A leucine sits on a loop of our target, with one helix of a small binder resting against it. The target is an NPCBM/NEW2 domain-containing protein from an unclassified Kitasatospora, possibly just one domain of it, and the binder is a helical miniprotein of 65 residues. Every structure and binding outcome we discuss comes from prediction rather than measurement.

Here is the target: MVTPTPSVPVPPVEPTPSVPPVTPPPTPTDFWLDQLPFGGGERRDTPAGPVIRRGDPVVQRPAVRMRGALYRHALSVGVPSRVKVDLNRSCSSFEAVAGLDDLGAGGGPVVFSVEGGDGRTLWRSQRIGPWDRPVPVRADLAGQTSIRLVVTPAPGSWSLIDVADWADARFTCA

And here is our starting binder: MTTEEKIEEFKKFSPKTQEQIKLGYLLRGGSAEDLDKIDSNNISGSRSQKRFAKFLKKVFKELKK

Backbone model:
């Protein structure tokens, strides 16, 4: 509440442009895919960051193995899979390591992709079989409000227990 | 096989195979609560046992050579 000043004039002080301190840009924050909350049908409150939309079944796993190597922060999915993530923030990137989980029965090959909310492909892998190294994922998310994490089977045999992983998976958001 | 017989066969698998099958169940929409109840040896014929046994029927068929 500003108290009016009865006397005027105030001298023309150009305040030393006490330059408002240049506000530093917000520090980017990583949101780990295996720690995201699940949302279903929008709630009244907008979440503060990315949420996994309920739909295709997923399992968040703190550790997985792909070709014998250990990876952290994983979302395990079946094949095929389309998982929607509502970002709820300005995000610059999604990064992960994608591959077939060693607990699978040797299915595949598959293709991993990241789609924008408009359905445009933001990133896509080559065909990945069970003996292939998992591949780095890097998708530019500028301007996106949601994305989909997609695993598509290529021709080949599949099992009810085959598993694909998005590991070391995180969103970098403002 | 009965529900109970399928659960007994499942429990004979190695721990790794049991983990594979449980993960498959979850990834096809099975609930973790069902698996907790299977592990706790709940009353025969429970809904959790029946749902998991239905999945096991498909797995056993797939594992036959």
């Amino acid at each position: 509440m500003v108290t009016p000043t009865p006397s005027v004039p105030v001298p023309p002080v150009e305040p030393t442009p006490s330059v408002p301190p240049v506000t530093p840009p917000p520090t980017p924050t990583d949101f780990w895919l295996d720690q995201l909350p699940f949302g279903g049908g929008e709630r009244r409150d907008t979440p503060a960051g990315p949420v996994i939309r309920r739909g295709d079944p997923v399992v968040q796993r703190p550790a997985v193995r792909m070709r014998g190597a250990l990876y952290r922060h994983a979302l395990s999915v079946g094949v095929p899979s389309r998982v929607k993530v509502d970002l709820n923030r300005s995000c610059s990137s999604f990064e992960a390591v994608a591959g077939l989980d060693d607990l699978g029965a040797g299915g595949g090959p598959v293709v991993f992709s990241v789609e924008g909310g408009d359905g445009r492909t933001l990133w896509r892998s080559q065909r990945i079989g069970p003996w292939d190294r998992p591949v780095p994922v890097r998708a530019d998310l500028a301007g996106q409000t949601s994305i989909r994490l997609v695993v598509t089977p290529a021709p080949g045999s599949w099992s009810l227990i085959d598993v694909a992983d998005w590991a070391d998976a995180r969103f970098t958001c403002a | 096989m009965t529900t109970e017989e399928k659960i007994e066969e499942f429990k004979k698998f190695s721990p790794k195979t049991q983990e594979q099958i449980k993960l498959g169940y979850l990834l096809r929409g099975g609930s973790a609560e069902d698996l907790d109840k299977i592990d706790s040896n709940n009353i025969s014929g429970s809904r959790s046992q029946k749902r998991f046994a239905k999945f096991l029927k498909k797995v056993f068929k797939e594992l036959k050579k």

That leucine is the target's Leu103. Near it lie a largely greasy patch around Val59 and Val163, and a loop carrying Ser159, Leu160 and Ile161. The binder's second helix spans the site, while its fourth meets that last loop.

Our first trial is p.Gly24Phe, in the second helix, where the glycine only grazes the target's Leu160 and Ile161. With the starting design as the baseline, the swap raises predicted affinity. The new ring lies against the target's Gly104, Ala105, Ile161 and Val163, although binder Leu27 slips off Gly78. Glycine has no side chain, so phenylalanine probably fills vacant, nonpolar space. We carry it forward.

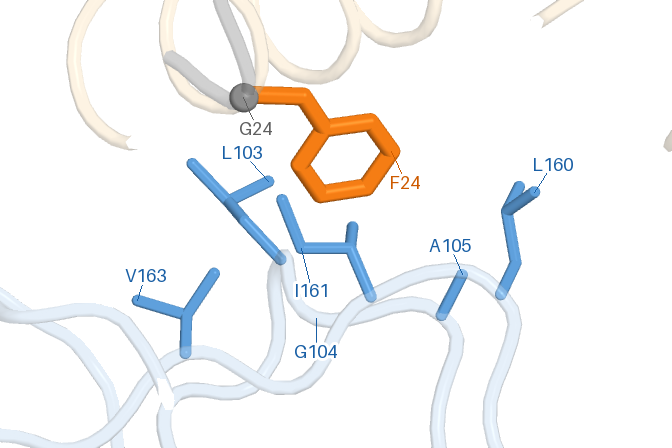
Here is p.Gly24Phe near the target's Gly104, Ala105, Ile161 and Val163, with the old residue gray, the new one orange and the target blue. Here and below, any dashes link polar atoms that lie close in one sampled model; the text goes by what most predictions agree on, which may be fewer bonds.

Next comes p.Lys58Ala, in the fourth helix. In the best design so far, this lysine has no lasting contact with the target. If we introduce alanine, what we expect to see is steady binding. Alanine makes no regular contact either, so there seems little to gain or lose. The lysine stays.

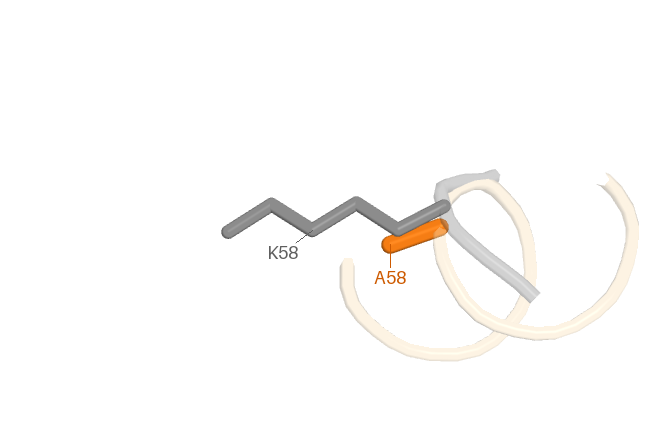
This is p.Lys58Ala, with no target residue close enough to draw.

Now consider p.Leu27Phe. This second-helix leucine nestles among the target's Val58, Val59, Val77 and Val163. Our model suggests that the swap severely hinders recognition of the target. No reliable bound arrangement emerges, so we have no new contacts to inspect. Plausibly, a rigid ring cannot fit where leucine tucks between the valines. We keep leucine.

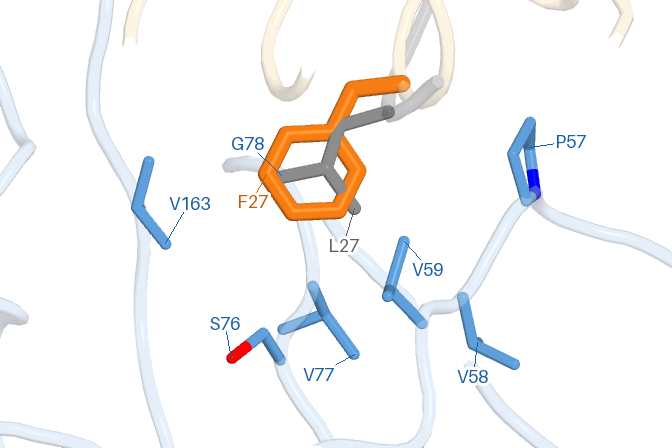
We see p.Leu27Phe among the target's Val58, Val59, Val77 and Val163.

Back in the fourth helix we try p.Glu62Met, where the glutamate leans on the target's Leu160. Taken alone, this variant is predicted to bind about as tightly as the best design so far. Methionine only brushes Leu160, so its greasier side chain apparently finds little to bury. Glutamate remains.

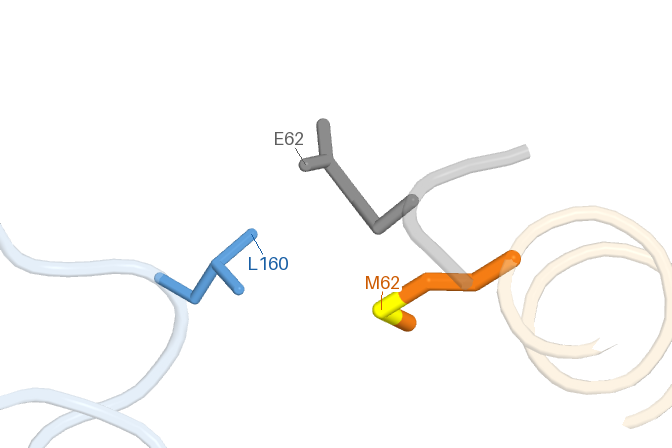
Here p.Glu62Met appears beside the target's Leu160.

The trial p.Gly29Met takes us to the loop after the second helix, where glycine just skims the target's Pro57. The modelled complex is likely far looser than with the best design so far, and the binder has no dependable placement. Glycine can adopt backbone angles that other residues resist, so methionine may strain the turn, or simply lack room. We retain glycine.

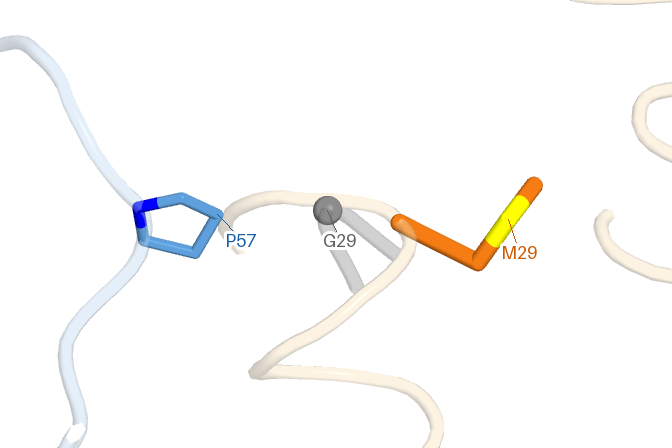
This view shows p.Gly29Met next to the target's Pro57.

With p.Leu23Phe we return to the second helix, to a leucine touching the target's Val59, Arg61, Leu103 and Val163. Within the binder, this change sharply decreases predicted affinity. The model cannot settle on a docking position. Leucine already bridges the valine patch and Leu103, and a bulkier ring may prop the helix away from both. The swap is dropped.

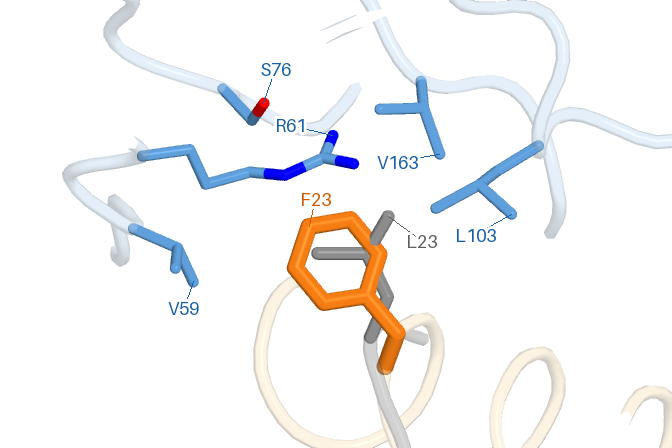
Here is p.Leu23Phe amid the target's Val59, Arg61, Leu103 and Val163.

We turn to p.Leu27Tyr, again replacing the leucine that sits among the target's Val58, Val59, Val77 and Val163. Against the best design so far, the swap greatly lowers predicted affinity, and no trustworthy complex forms in the model. Tyrosine brings phenylalanine's bulk plus a hydroxyl, and poor fit could explain both results. Leucine holds its place.

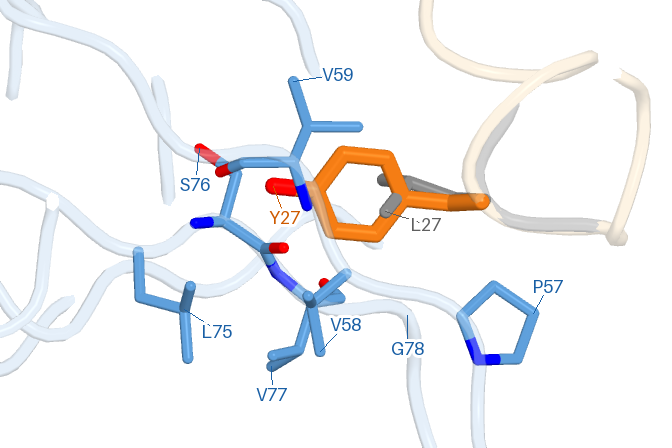
The p.Leu27Tyr variant is laid onto the earlier design's pose, near the target's Val58, Val59 and Val77.

Our next trial is p.Phe24Ile, at the ring that covers the target's Gly104, Ala105, Ile161 and Val163. If we introduce isoleucine, we expect essentially unchanged binding. It reaches only Ile161, but binder Arg28 gains hydrogen bonds to the backbone of the target's Ser159 and Leu160, which may offset the smaller footprint. We stay with phenylalanine.

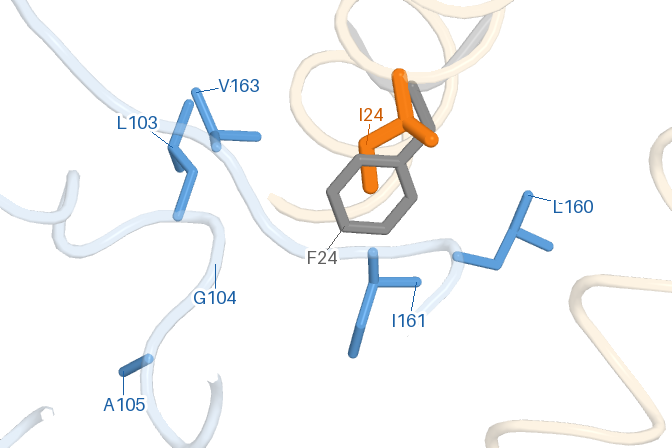
We see p.Phe24Ile facing the target's Gly104, Ala105, Ile161 and Val163.

Earlier along the same helix we make p.Lys16Tyr, where lysine rests on the target's Leu103. Our model suggests that this swap enhances recognition. Tyrosine keeps that contact and adds a hydrogen bond to the backbone of the target's Asp102. Elsewhere, binder Leu27 regains Gly78, Arg28 bonds to the backbone of Val79 and Ser159, and Leu23 leaves Arg61. Packing and hydrogen bonding together probably secure this end of the helix. Tyr16 joins Phe24 in the best design so far.

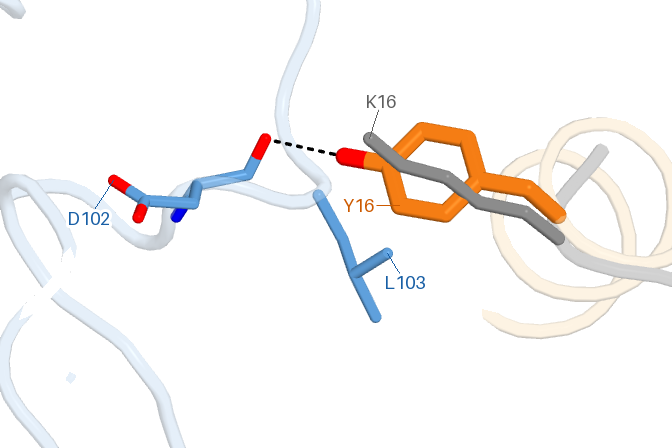
This is p.Lys16Tyr beside the target's Asp102 and Leu103.

Then comes p.Arg28Tyr, at the end of the second helix. The arginine makes those backbone bonds to the target's Val79 and Ser159 and lies along Leu160. This variant, by prediction, binds far less tightly than the best design so far. Tyrosine touches Gly78 and Ile161 and bonds to the backbone of Val79 and Asp162, but the whole binder shifts. Its Ile38 and Phe52 reach the target, while its Phe55 and Glu62 lose Leu160. The new contacts seem a poor trade for the original seating, and we keep arginine.

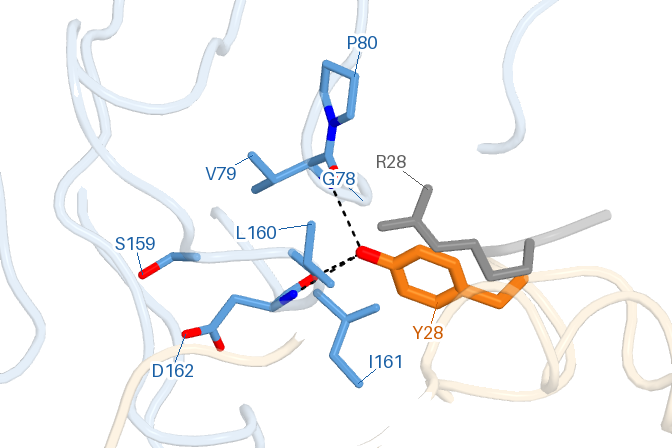
Here is p.Arg28Tyr near the target's Gly78, Val79, Ser159, Leu160, Ile161 and Asp162.

The swap p.Val59Gln concerns the binder's own Val59, in the fourth helix, which lightly touches the target's Leu160. The complex bearing glutamine is predicted to be much looser. Glutamine only grazes Ile161, binder Arg28 loses its backbone bonds, and Leu27 leaves Gly78, while Leu23 regains Arg61. A longer, polar side chain may disturb the nonpolar packing beside this target loop. Valine is retained.

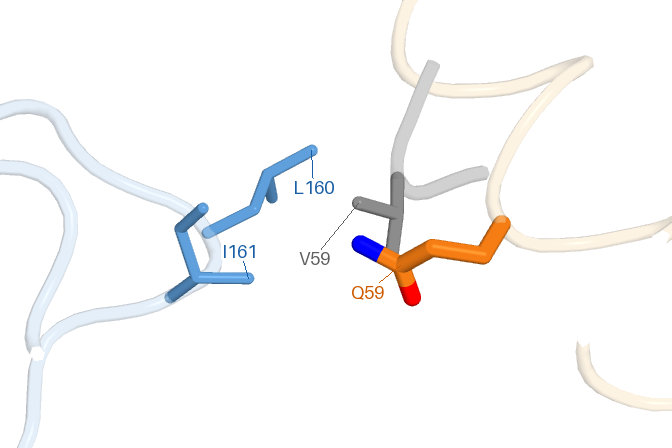
This view shows the binder's p.Val59Gln by the target's Leu160 and Ile161.

At the binder's tail we try p.Lys65Gln, replacing a lysine with no persistent target contact. The change does not appreciably alter predicted affinity. Glutamine also stays clear of the target, so this charge seems to matter little. We leave the lysine in place.

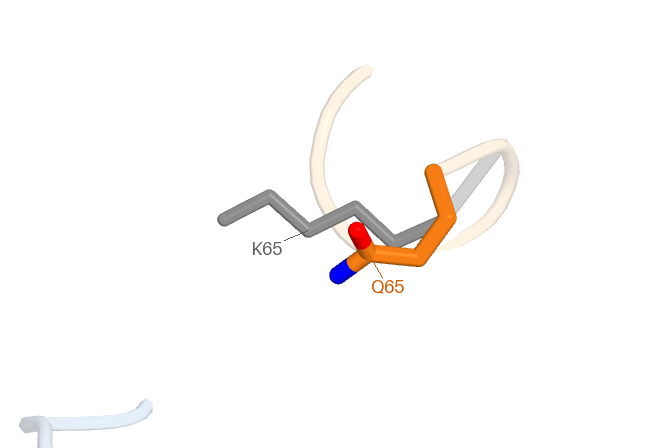
We see p.Lys65Gln, with no target residue near enough to show.

Now we revisit p.Leu27Tyr, with Tyr16 present and the leucine touching the target's Ser76 and Gly78 as well as the valines. Relative to the best design so far, predicted affinity falls steeply. Once more there is no convincing bound structure, suggesting that a better hold elsewhere cannot make up for a misfit here. Leucine stays.

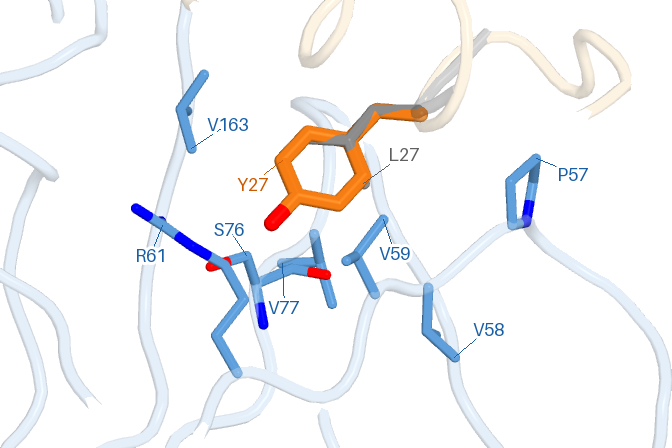
Here p.Leu27Tyr is laid onto the earlier design's pose, by the target's Val58, Val59, Ser76, Val77 and Val163.

At that same leucine, with the same neighbors, we try p.Leu27Asp. If we introduce aspartate, we expect much looser binding, and the model finds no credible placement. Aspartate is small, so bulk cannot be the whole story. Burying a charge among valines is costly, and this spot probably needs both leucine's shape and its greasiness. We discard the swap.

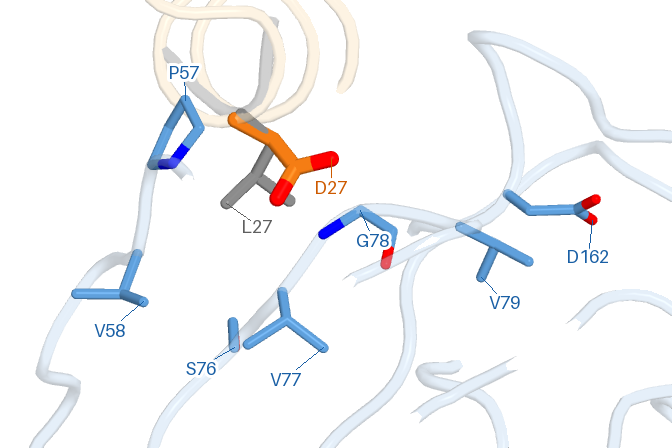
The p.Leu27Asp variant is laid onto the earlier design's pose, near the target's Val58, Ser76, Val77 and Gly78.

Next is p.Gln20Met, in the second helix. Glutamine both lies against the target's Leu103 and hydrogen bonds to its backbone. Our model suggests that the swap strongly hinders recognition. Methionine preserves the packing but loses the bond; meanwhile binder Leu27 leaves Gly78, and Arg28 gains a bond to the backbone of Leu160. The likeliest cost is a backbone group on Leu103 left without its partner. We keep glutamine.

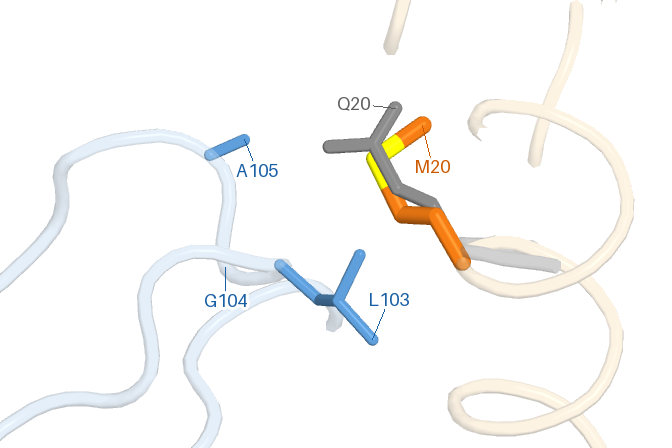
This is p.Gln20Met against the target's Leu103, Gly104 and Ala105.

We also repeat p.Phe24Ile with Tyr16 in place, the ring now touching the target's Gly104, Ile161 and Val163. This time the variant is predicted to bind less tightly than the best design so far. Isoleucine again reaches only Ile161. Although binder Leu23 picks up Arg61, Arg28 loses its bond to Ser159 and Phe55 loses Leu160. Perhaps the smaller side chain passes only when other contacts compensate, as they seemed to earlier. Phenylalanine remains.

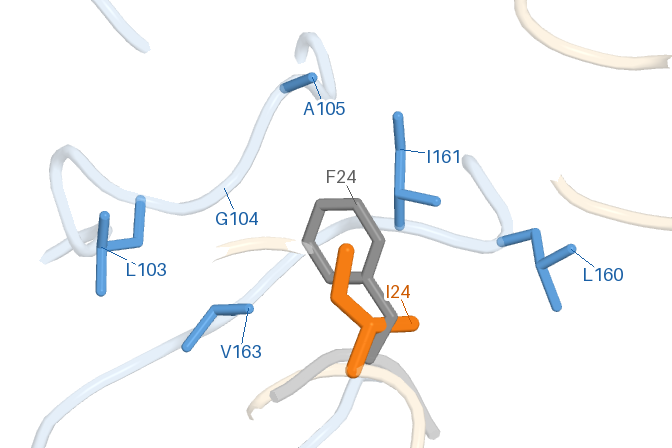
Here is p.Phe24Ile near the target's Gly104, Ile161 and Val163.

Consider now p.Leu56Val, at a fourth-helix leucine that makes no consistent contact with the target. The modelled complex is likely tighter than with the best design so far. Valine makes no steady contact either. Binder Leu23 gains Arg61 and Phe24 gains Leu103, while Arg28 gives up its backbone bonds and Glu62 leaves Leu160. These contacts do not clearly explain the gain, though the binder's helices may settle together differently. We carry Val56 forward.

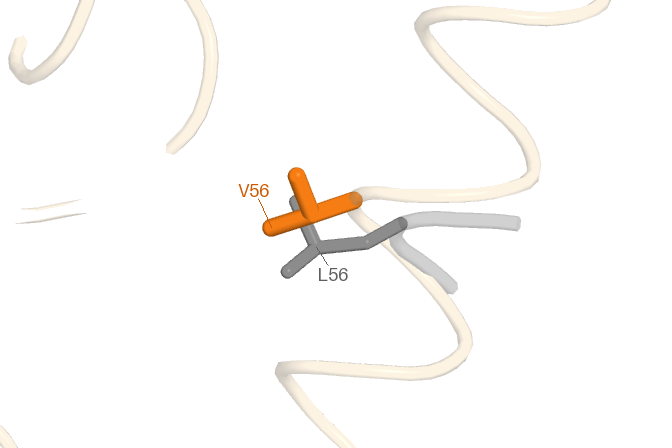
This view shows p.Leu56Val, with no target residue close enough to draw.

We then try p.Tyr16Arg, at the tyrosine that rests on the target's Leu103 and bonds to the backbone of Asp102. Within the binder, this change leaves predicted affinity about the same. Arginine reproduces both interactions, which suggests that reach and hydrogen bonding matter more here than an aromatic ring. We keep tyrosine.

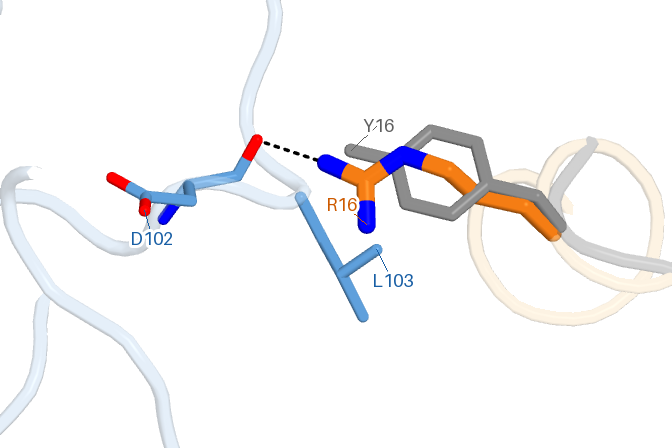
We see p.Tyr16Arg beside the target's Asp102 and Leu103.

Our best design overall is therefore p.Lys16Tyr + p.Gly24Phe + p.Leu56Val. It is predicted to bind far better than the starting design, with a confidently modelled interface.

Here is its sequence: MTTEEKIEEFKKFSPYTQEQIKLFYLLRGGSAEDLDKIDSNNISGSRSQKRFAKFVKKVFKELKK

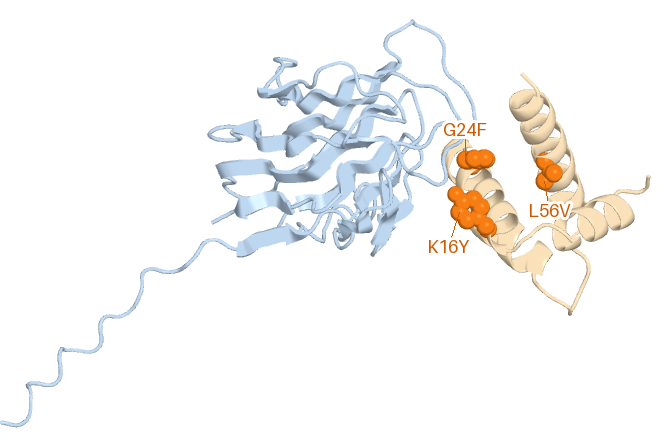
The whole final complex shows the target in pale blue and the binder in pale orange, with orange spheres for the side chains changed from the start.

So what does this target want from a binder? The predictions favor one helix doing most of the work, with leucines at binder positions 23 and 27 on the valine patch and a broad nonpolar side chain at 24, most dependably phenylalanine, reaching the target's Gly104, Ile161 and Val163. Around the target's Leu103, they favor side chains that both pack and hydrogen bond to backbone: glutamine at binder position 20, and tyrosine or arginine at 16.

At the other end, they favor keeping the binder's Arg28, which ends up against the target's Trp158 and Leu160, and its Gly29 in the turn. The binder's Phe55 and Val59 also cover Leu160, and valine is preferred to leucine at 56, away from the target. Positions 58, 62 and 65 tolerate the swaps tried. What the predictions warn against is a ring at 23, 27 or 28, aspartate at 27, methionine at 20 or 29, and glutamine at 59. In these models, extra bulk pays where there is space to fill, and the leucines already seated on the target are best left alone.